The target is a putative Fis-like DNA-binding protein from Legionellales.

Target sequence: MTTIGNEAGDTTSSLAASVTQSVQKYFTELKGTDPVDLYQFVLEEIETPLFRAVMEHCKYNQSRAAIMLGISRGTLRTKLRRYFDDKYVGTRD

Starting binder: SSSERLEEFIATLRRLISTLREITKIVERLAKSSDNKEELEKLAKELKEAIEALKEMVEELEAAS

Backbone model:
Amino acid sequence: MTTIGNEAGDTTSSLAASVTQSVQKYFTELKGTDPVDLYQFVLEEIETPLFRAVMEHCKYNQSRAAIMLGISRGTLRTKLRRYFDDKYVGTRD
Amino acid sequence: SSSERLEEFIATLRRLISTLREITKIVERLAKSSDNKEELEKLAKELKEAIEALKEMVEELEAAS
């Protein structure tokens, strides 16, 4: 069985290609599974570079970043921990 | 059930499309006022391309059903 995309991981730089590959891989490898997990998986791929860019723009001010993202500070803190572990722990206004 | 599974997959893709459109608006606003304008414009472009790819997948799946 030939798998697609393995050697393209570091040469496939565009987010669109990454999302497409993830959806295709998910569909191929997870036969019969609920696609709800697919939504969360792809969302995390996209929110990771988004939140990094927003935090840098806001000079690591979580309150300001949350306003720009349209989410609560609590939600932002949870996602920052999930995506970046401890990198932004303790950052604040 | 196979048809139901396909419908659920299509609904998930449409949800992703809607979410990506919202995220793209945020990125475009940030790009107008950010020192990271080039990076944010690249991200917005990539999001729009991902949206188009997902829309094409939805169209193909709906045509096959």

Every structure and binding outcome here is computed rather than measured.

## Positions 20 and 30

Problem: Mutating the binder's leucine 20 to phenylalanine and leucine 30 to arginine improves predicted binding. Agree or disagree?

Solution: Disagree; it is predicted to bind worse, so the start remains the working design. Leu20 rests on target Ile46, and Leu30 on target Val54, His57 and Met68. The candidate has no reliable placement, but a charge may suit this largely nonpolar surface poorly.

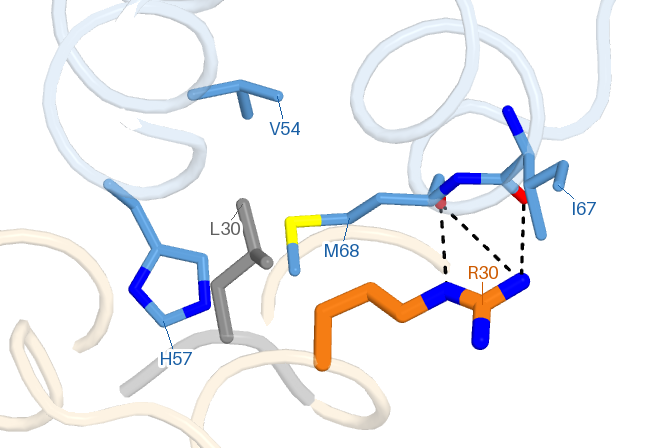
Leucine 30 to arginine, with the old side chain gray, the new one orange, and target Val54, His57 and Met68 blue. Throughout, dashed lines are the polar contacts of just the one model drawn; the text follows the consensus of the predictions, so the two can differ.

## Positions 39 and 57

Problem: True or false: glutamate 39 to arginine with methionine 57 to asparagine changes predicted binding very little.

Solution: False; it deteriorates. Binder Glu39 lies near the like-charged target Glu56, while Met57 covers target Thr20 and Val23. Losing methionine's packing may outweigh any relief of repulsion, though the new contacts are uncertain.

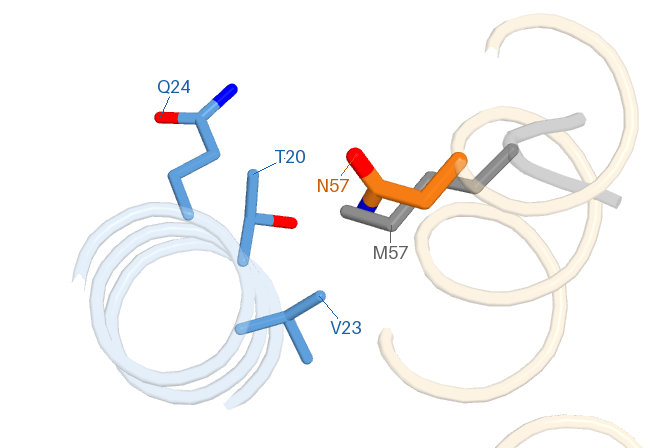
Methionine 57 to asparagine, beside target Thr20, Val23 and Gln24.

## Positions 15 and 46

Problem: Briefly: what do arginine 15 to methionine and glutamate 46 to methionine do to predicted binding?

Solution: They impair it. In the working design, Arg15 leans on target Tyr39 and Glu46 on target Ser14 and Leu15. With no dependable model of the candidate, contacts cannot explain the decline.

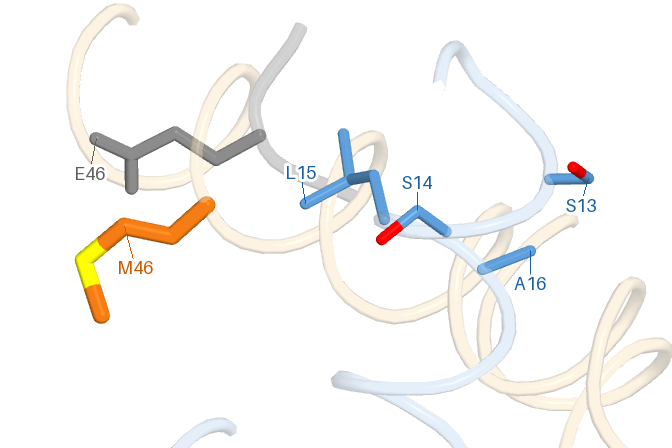
Glutamate 46 to methionine, near target Ser14, Leu15 and Ala16.

## Positions 26 and 30

Problem: Isoleucine 26 to leucine with leucine 30 to lysine makes a better predicted binder. Agree or disagree?

Solution: Disagree; it fares worse. Binder Ile26 meets target Leu69, beside the patch under Leu30. The new arrangement is unclear, but a second positive residue at position 30 again suggests that charge is unwelcome there.

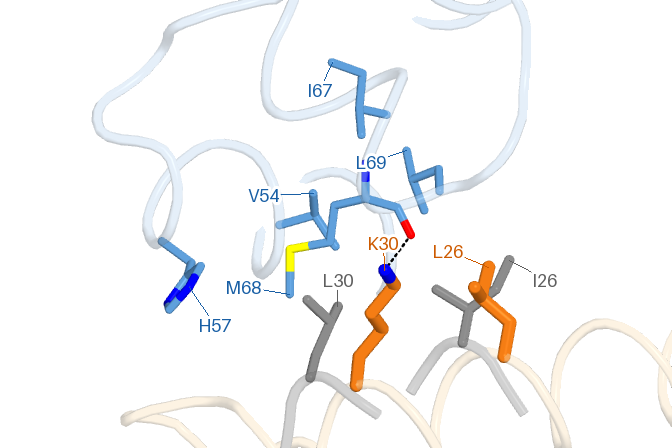
Isoleucine 26 to leucine and leucine 30 to lysine, with target Val54, His57, Met68 and Leu69.

## Positions 16 and 30

Problem: True or false: leucine 16 to phenylalanine plus leucine 30 to phenylalanine leaves modelled binding about the same.

Solution: False; it weakens. Leu16, in the binder's first helix, fits against target Tyr39 and Val42. Both mutations stay hydrophobic, so ring size or shape may be the difficulty, although neither ring can be located with confidence.

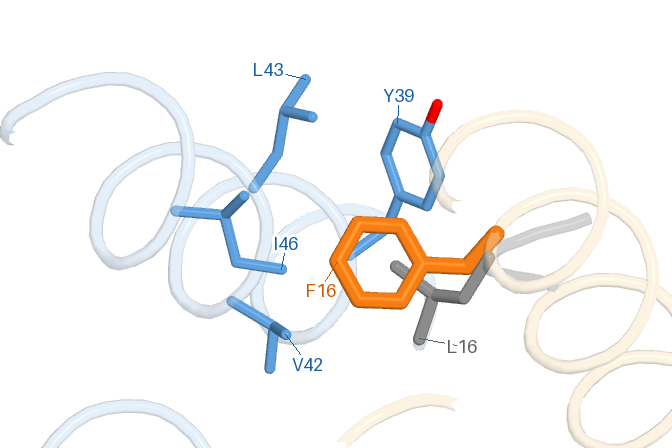
Leucine 16 to phenylalanine, among target Tyr39, Val42, Leu43 and Ile46.

## Positions 40 and 49

Problem: In brief, how do leucine 40 to lysine and glutamate 49 to isoleucine affect computed binding?

Solution: They impair it greatly. On the binder's second helix, Leu40 only grazes target Ala53, as Glu49 does target Ala16. Such light contacts do not explain so large a loss, and the candidate's position is unresolved.

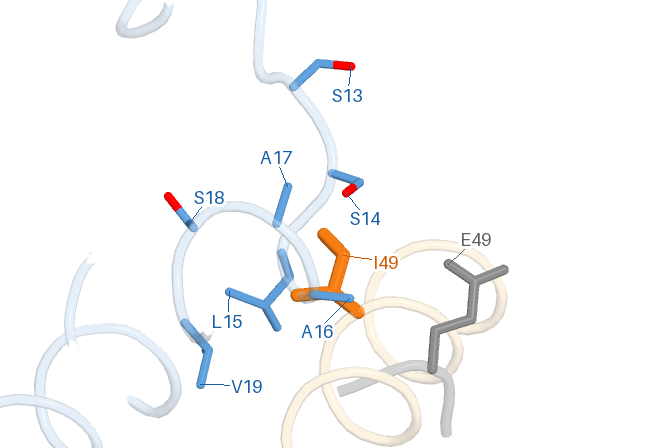
Glutamate 49 to isoleucine, overlaid on the working design's pose near target Leu15, Ala16 and Ala17.

## Positions 16 and 50

Problem: Leucine 16 to methionine with alanine 50 to tryptophan beats the working design. Agree or disagree?

Solution: Disagree; expected binding is worse. The binder's small Ala50 sits against target Ala16, where tryptophan may lack room. Flexible methionine might also fit target Tyr39 and Val42 less well than leucine. No trustworthy structure settles either idea.

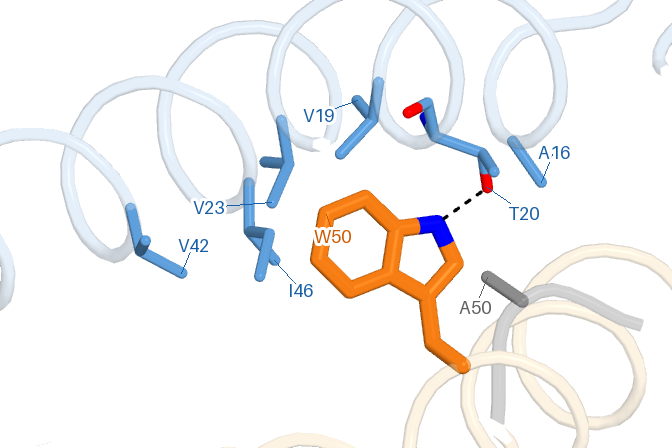
Alanine 50 to tryptophan, with target Ala16, Val19, Thr20 and Val23.

## Positions 34 and 46

Problem: True or false: serine 34 to tyrosine with glutamate 46 to isoleucine hardly alters predicted binding.

Solution: False; it declines. Ser34, in the binder's loop, hydrogen-bonds to target His57, and Glu46 lies against target Ser14 and Leu15. Tyrosine may be too bulky, or glutamate may be missed; the new contacts are unknown.

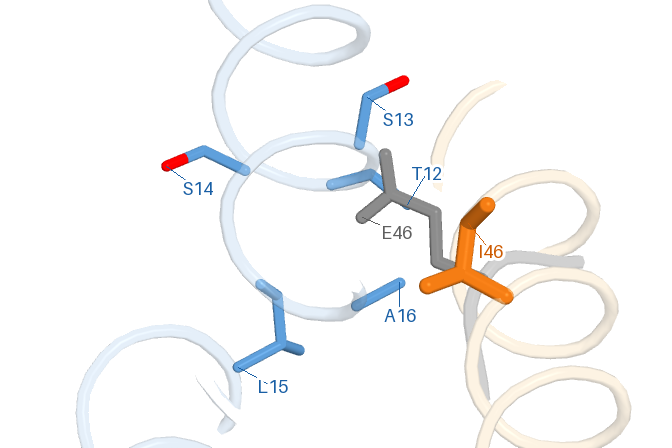
Glutamate 46 to isoleucine, beside target Ser14, Leu15 and Ala16.

## Positions 19 and 34

Problem: Briefly: threonine 19 to proline, serine 34 to leucine, and modelled binding?

Solution: It suffers. Binder Thr19 and Ser34 hydrogen-bond to target Tyr39 and His57 respectively, which neither new side chain can do. The complex is uncertain, but proline probably also disturbs the first helix.

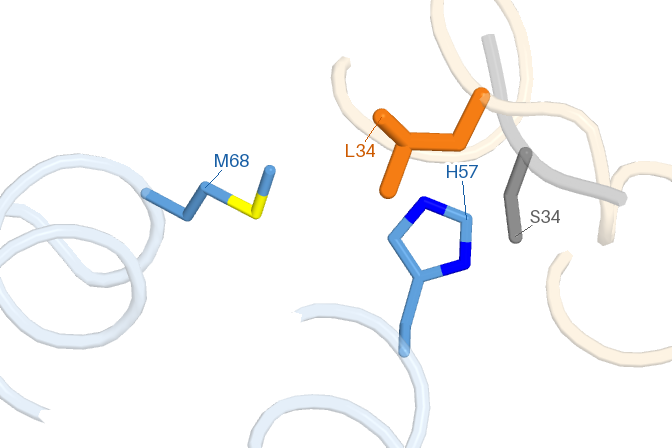
Serine 34 to leucine, near target His57 and Met68.

## Positions 50 and 57

Problem: Alanine 50 to glutamate with methionine 57 to threonine strengthens predicted binding. Agree or disagree?

Solution: Disagree; it weakens. The original residues cover target Ala16, Thr20 and Val23. A charge and a shorter polar side chain plausibly match this mostly nonpolar stretch less well, though the candidate finds no convincing fit to inspect.

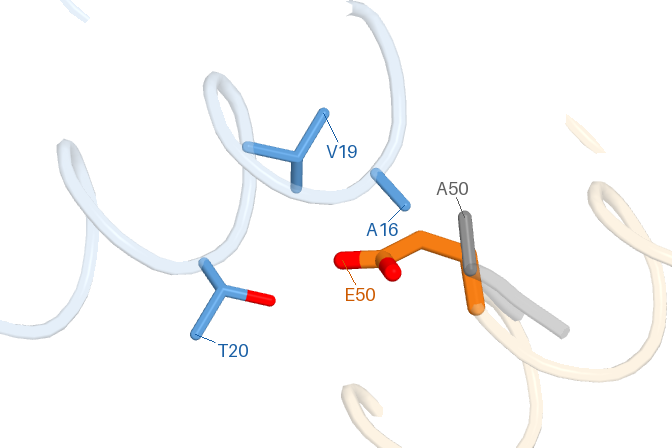
Alanine 50 to glutamate, with target Ala16, Val19 and Thr20.

## Positions 47 and 54

Problem: True or false: leucine 47 to isoleucine with leucine 54 to phenylalanine makes little difference to computed binding.

Solution: False; it improves greatly, and this becomes the working design. Binder Leu54 only brushes target Val23, whereas Phe54 nestles against Val19, Val23 and Val42. Binder residue 47 shifts from target Leu15 to Ile46.

Elsewhere, binder Leu6, Phe9 and Val27 gain contacts with target Phe27, Tyr26 and Leu50 respectively, while binder Ile23 loses Leu50. The ring plausibly fills spare hydrophobic space, but the gain belongs to the pair.

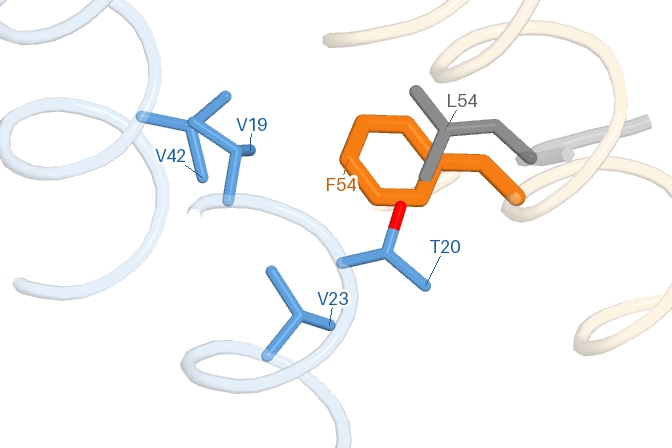
Leucine 54 to phenylalanine, among target Val19, Val23 and Val42.

## Positions 33 and 50

Problem: In short, what do serine 33 to glutamate and alanine 50 to valine do to predicted binding?

Solution: They improve it, and both carry forward. Binder Ala50 now only skims target Ala16 and Thr20, while Val50 presses on Ala16 and Val19. Valine may add packing without tryptophan's bulk or glutamate's charge. Binder residue 33 scarcely reaches target His57 either way. Binder Asn36 gains a hydrogen bond to the backbone of target Ala53, and Ile26 loses target Leu69.

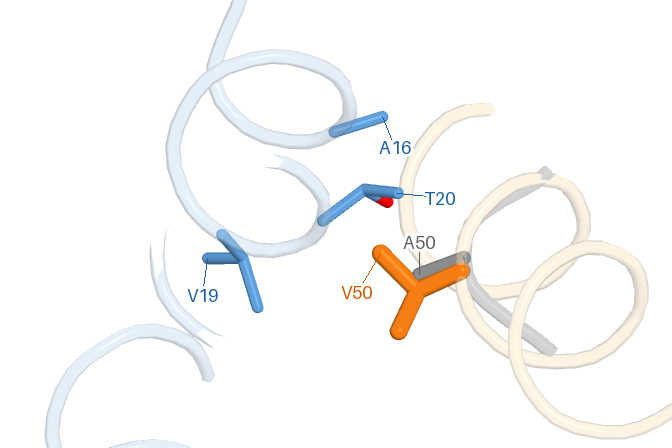
Alanine 50 to valine, beside target Ala16, Val19 and Thr20.

## Positions 12 and 36

Problem: Threonine 12 to tyrosine with asparagine 36 to tryptophan betters the working design. Agree or disagree?

Solution: Disagree; predicted binding is far worse. Binder Thr12 tucks against target Leu38 and Tyr39, and Asn36 bonds to the target backbone. Large rings may crowd these sites, although their placement is unreliable.

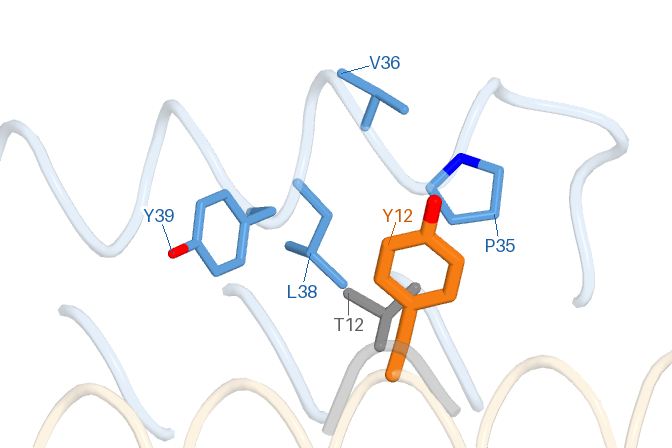
Threonine 12 to tyrosine, near target Pro35, Leu38 and Tyr39.

## Positions 23 and 46

Problem: True or false: isoleucine 23 to valine with glutamate 46 to proline changes modelled binding very little.

Solution: False; it deteriorates sharply. Shortening binder residue 23 leaves only a faint contact with target Ile46. Binder Pro46 touches target Thr12 and Leu15 but lacks glutamate's hydrogen bond to the backbone of target Ala16, and may distort its helix. The binder's loop also loses its packing on target His57 and its bond to target Ala53.

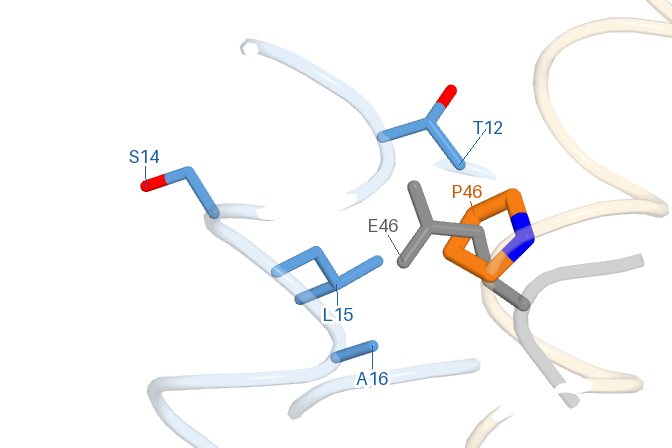
Glutamate 46 to proline, with target Thr12, Leu15 and Ala16.

## Positions 46 and 53

Problem: Briefly: glutamate 46 to threonine, alanine 53 to glutamine, and expected binding?

Solution: It falls. Binder Thr46 contacts target Leu15 and Ala16 without the backbone hydrogen bond, and Val50 loses target Val19. Binder Gln53 meets target Thr20, as alanine does. The lost bond and packing may both contribute.

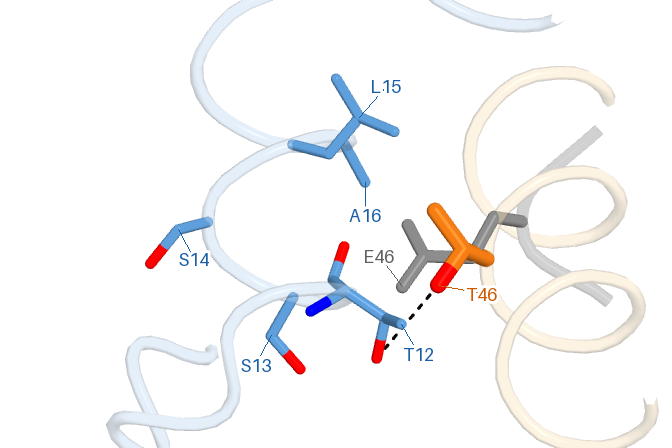
Glutamate 46 to threonine, near target Ser14, Leu15 and Ala16.

## Positions 30 and 34

Problem: Leucine 30 to isoleucine with serine 34 to valine gives a better predicted binder. Agree or disagree?

Solution: Agree, and both mutations are kept. In the working design Leu30 packs only against target Met68, whereas Ile30 reaches Val54, Met68 and Leu69. Binder Val34 stays against target His57, though the hydrogen bonds from Ser34 and Asn36 disappear. Broader nonpolar packing seems to outweigh those losses.

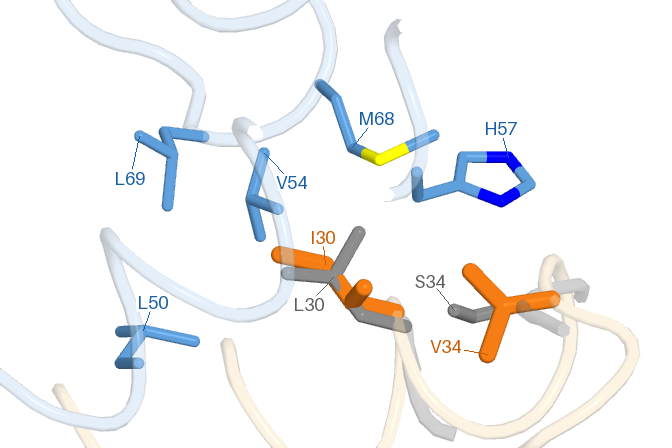
Leucine 30 to isoleucine and serine 34 to valine, with target Val54, His57, Met68 and Leu69.

## What the predictions favor

The best design combines Ile30, Glu33, Val34, Ile47, Val50 and Phe54, and is predicted to bind far better than the start.

Its sequence: SSSERLEEFIATLRRLISTLREITKIVERIAKEVDNKEELEKLAKEIKEVIEAFKEMVEELEAAS

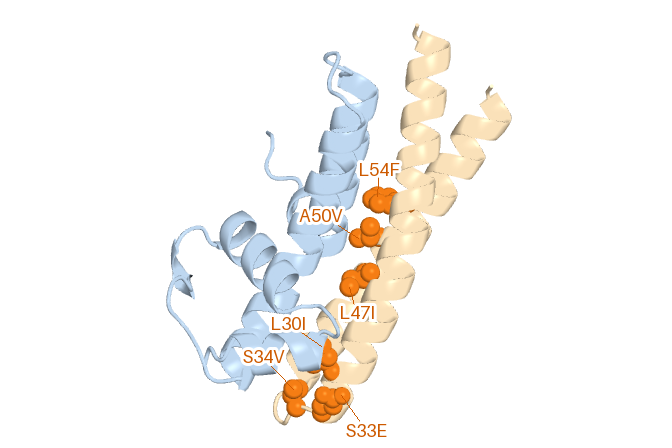
The final complex, with the target pale blue, the binder pale orange and side chains that differ from the start as orange spheres.

The predictions favor two helices bearing closely fitted nonpolar side chains. On the binder's second helix, that means aromatic Phe54 against target Val23 and Val42, compact Val50 against Ala16 and Val19, Ile47 against Ile46, and long Met57 against Val23 and Gln24. On the first, binder Phe9 meets target Tyr26 and Phe27, aliphatic Leu16, Leu20 and Ile23 cover target Tyr39, Val42 and Ile46, and Ile30 spans target Val54, Met68 and Leu69.

Polar residues appear worth keeping at binder Thr19, bonded to target Tyr39, and Glu46, bonded to the target backbone at Ala16; every candidate replacing either fares worse. Binder Glu39 also forms a salt bridge with target Arg52.

Because all mutations come in pairs, single-position preferences remain inferences. The predictions discourage proline within the binder's helices, positive charge at 30, glutamate at 50, short polar residues at 57, and bulky rings at 12, 16, 20, 30, 34, 36 and 50.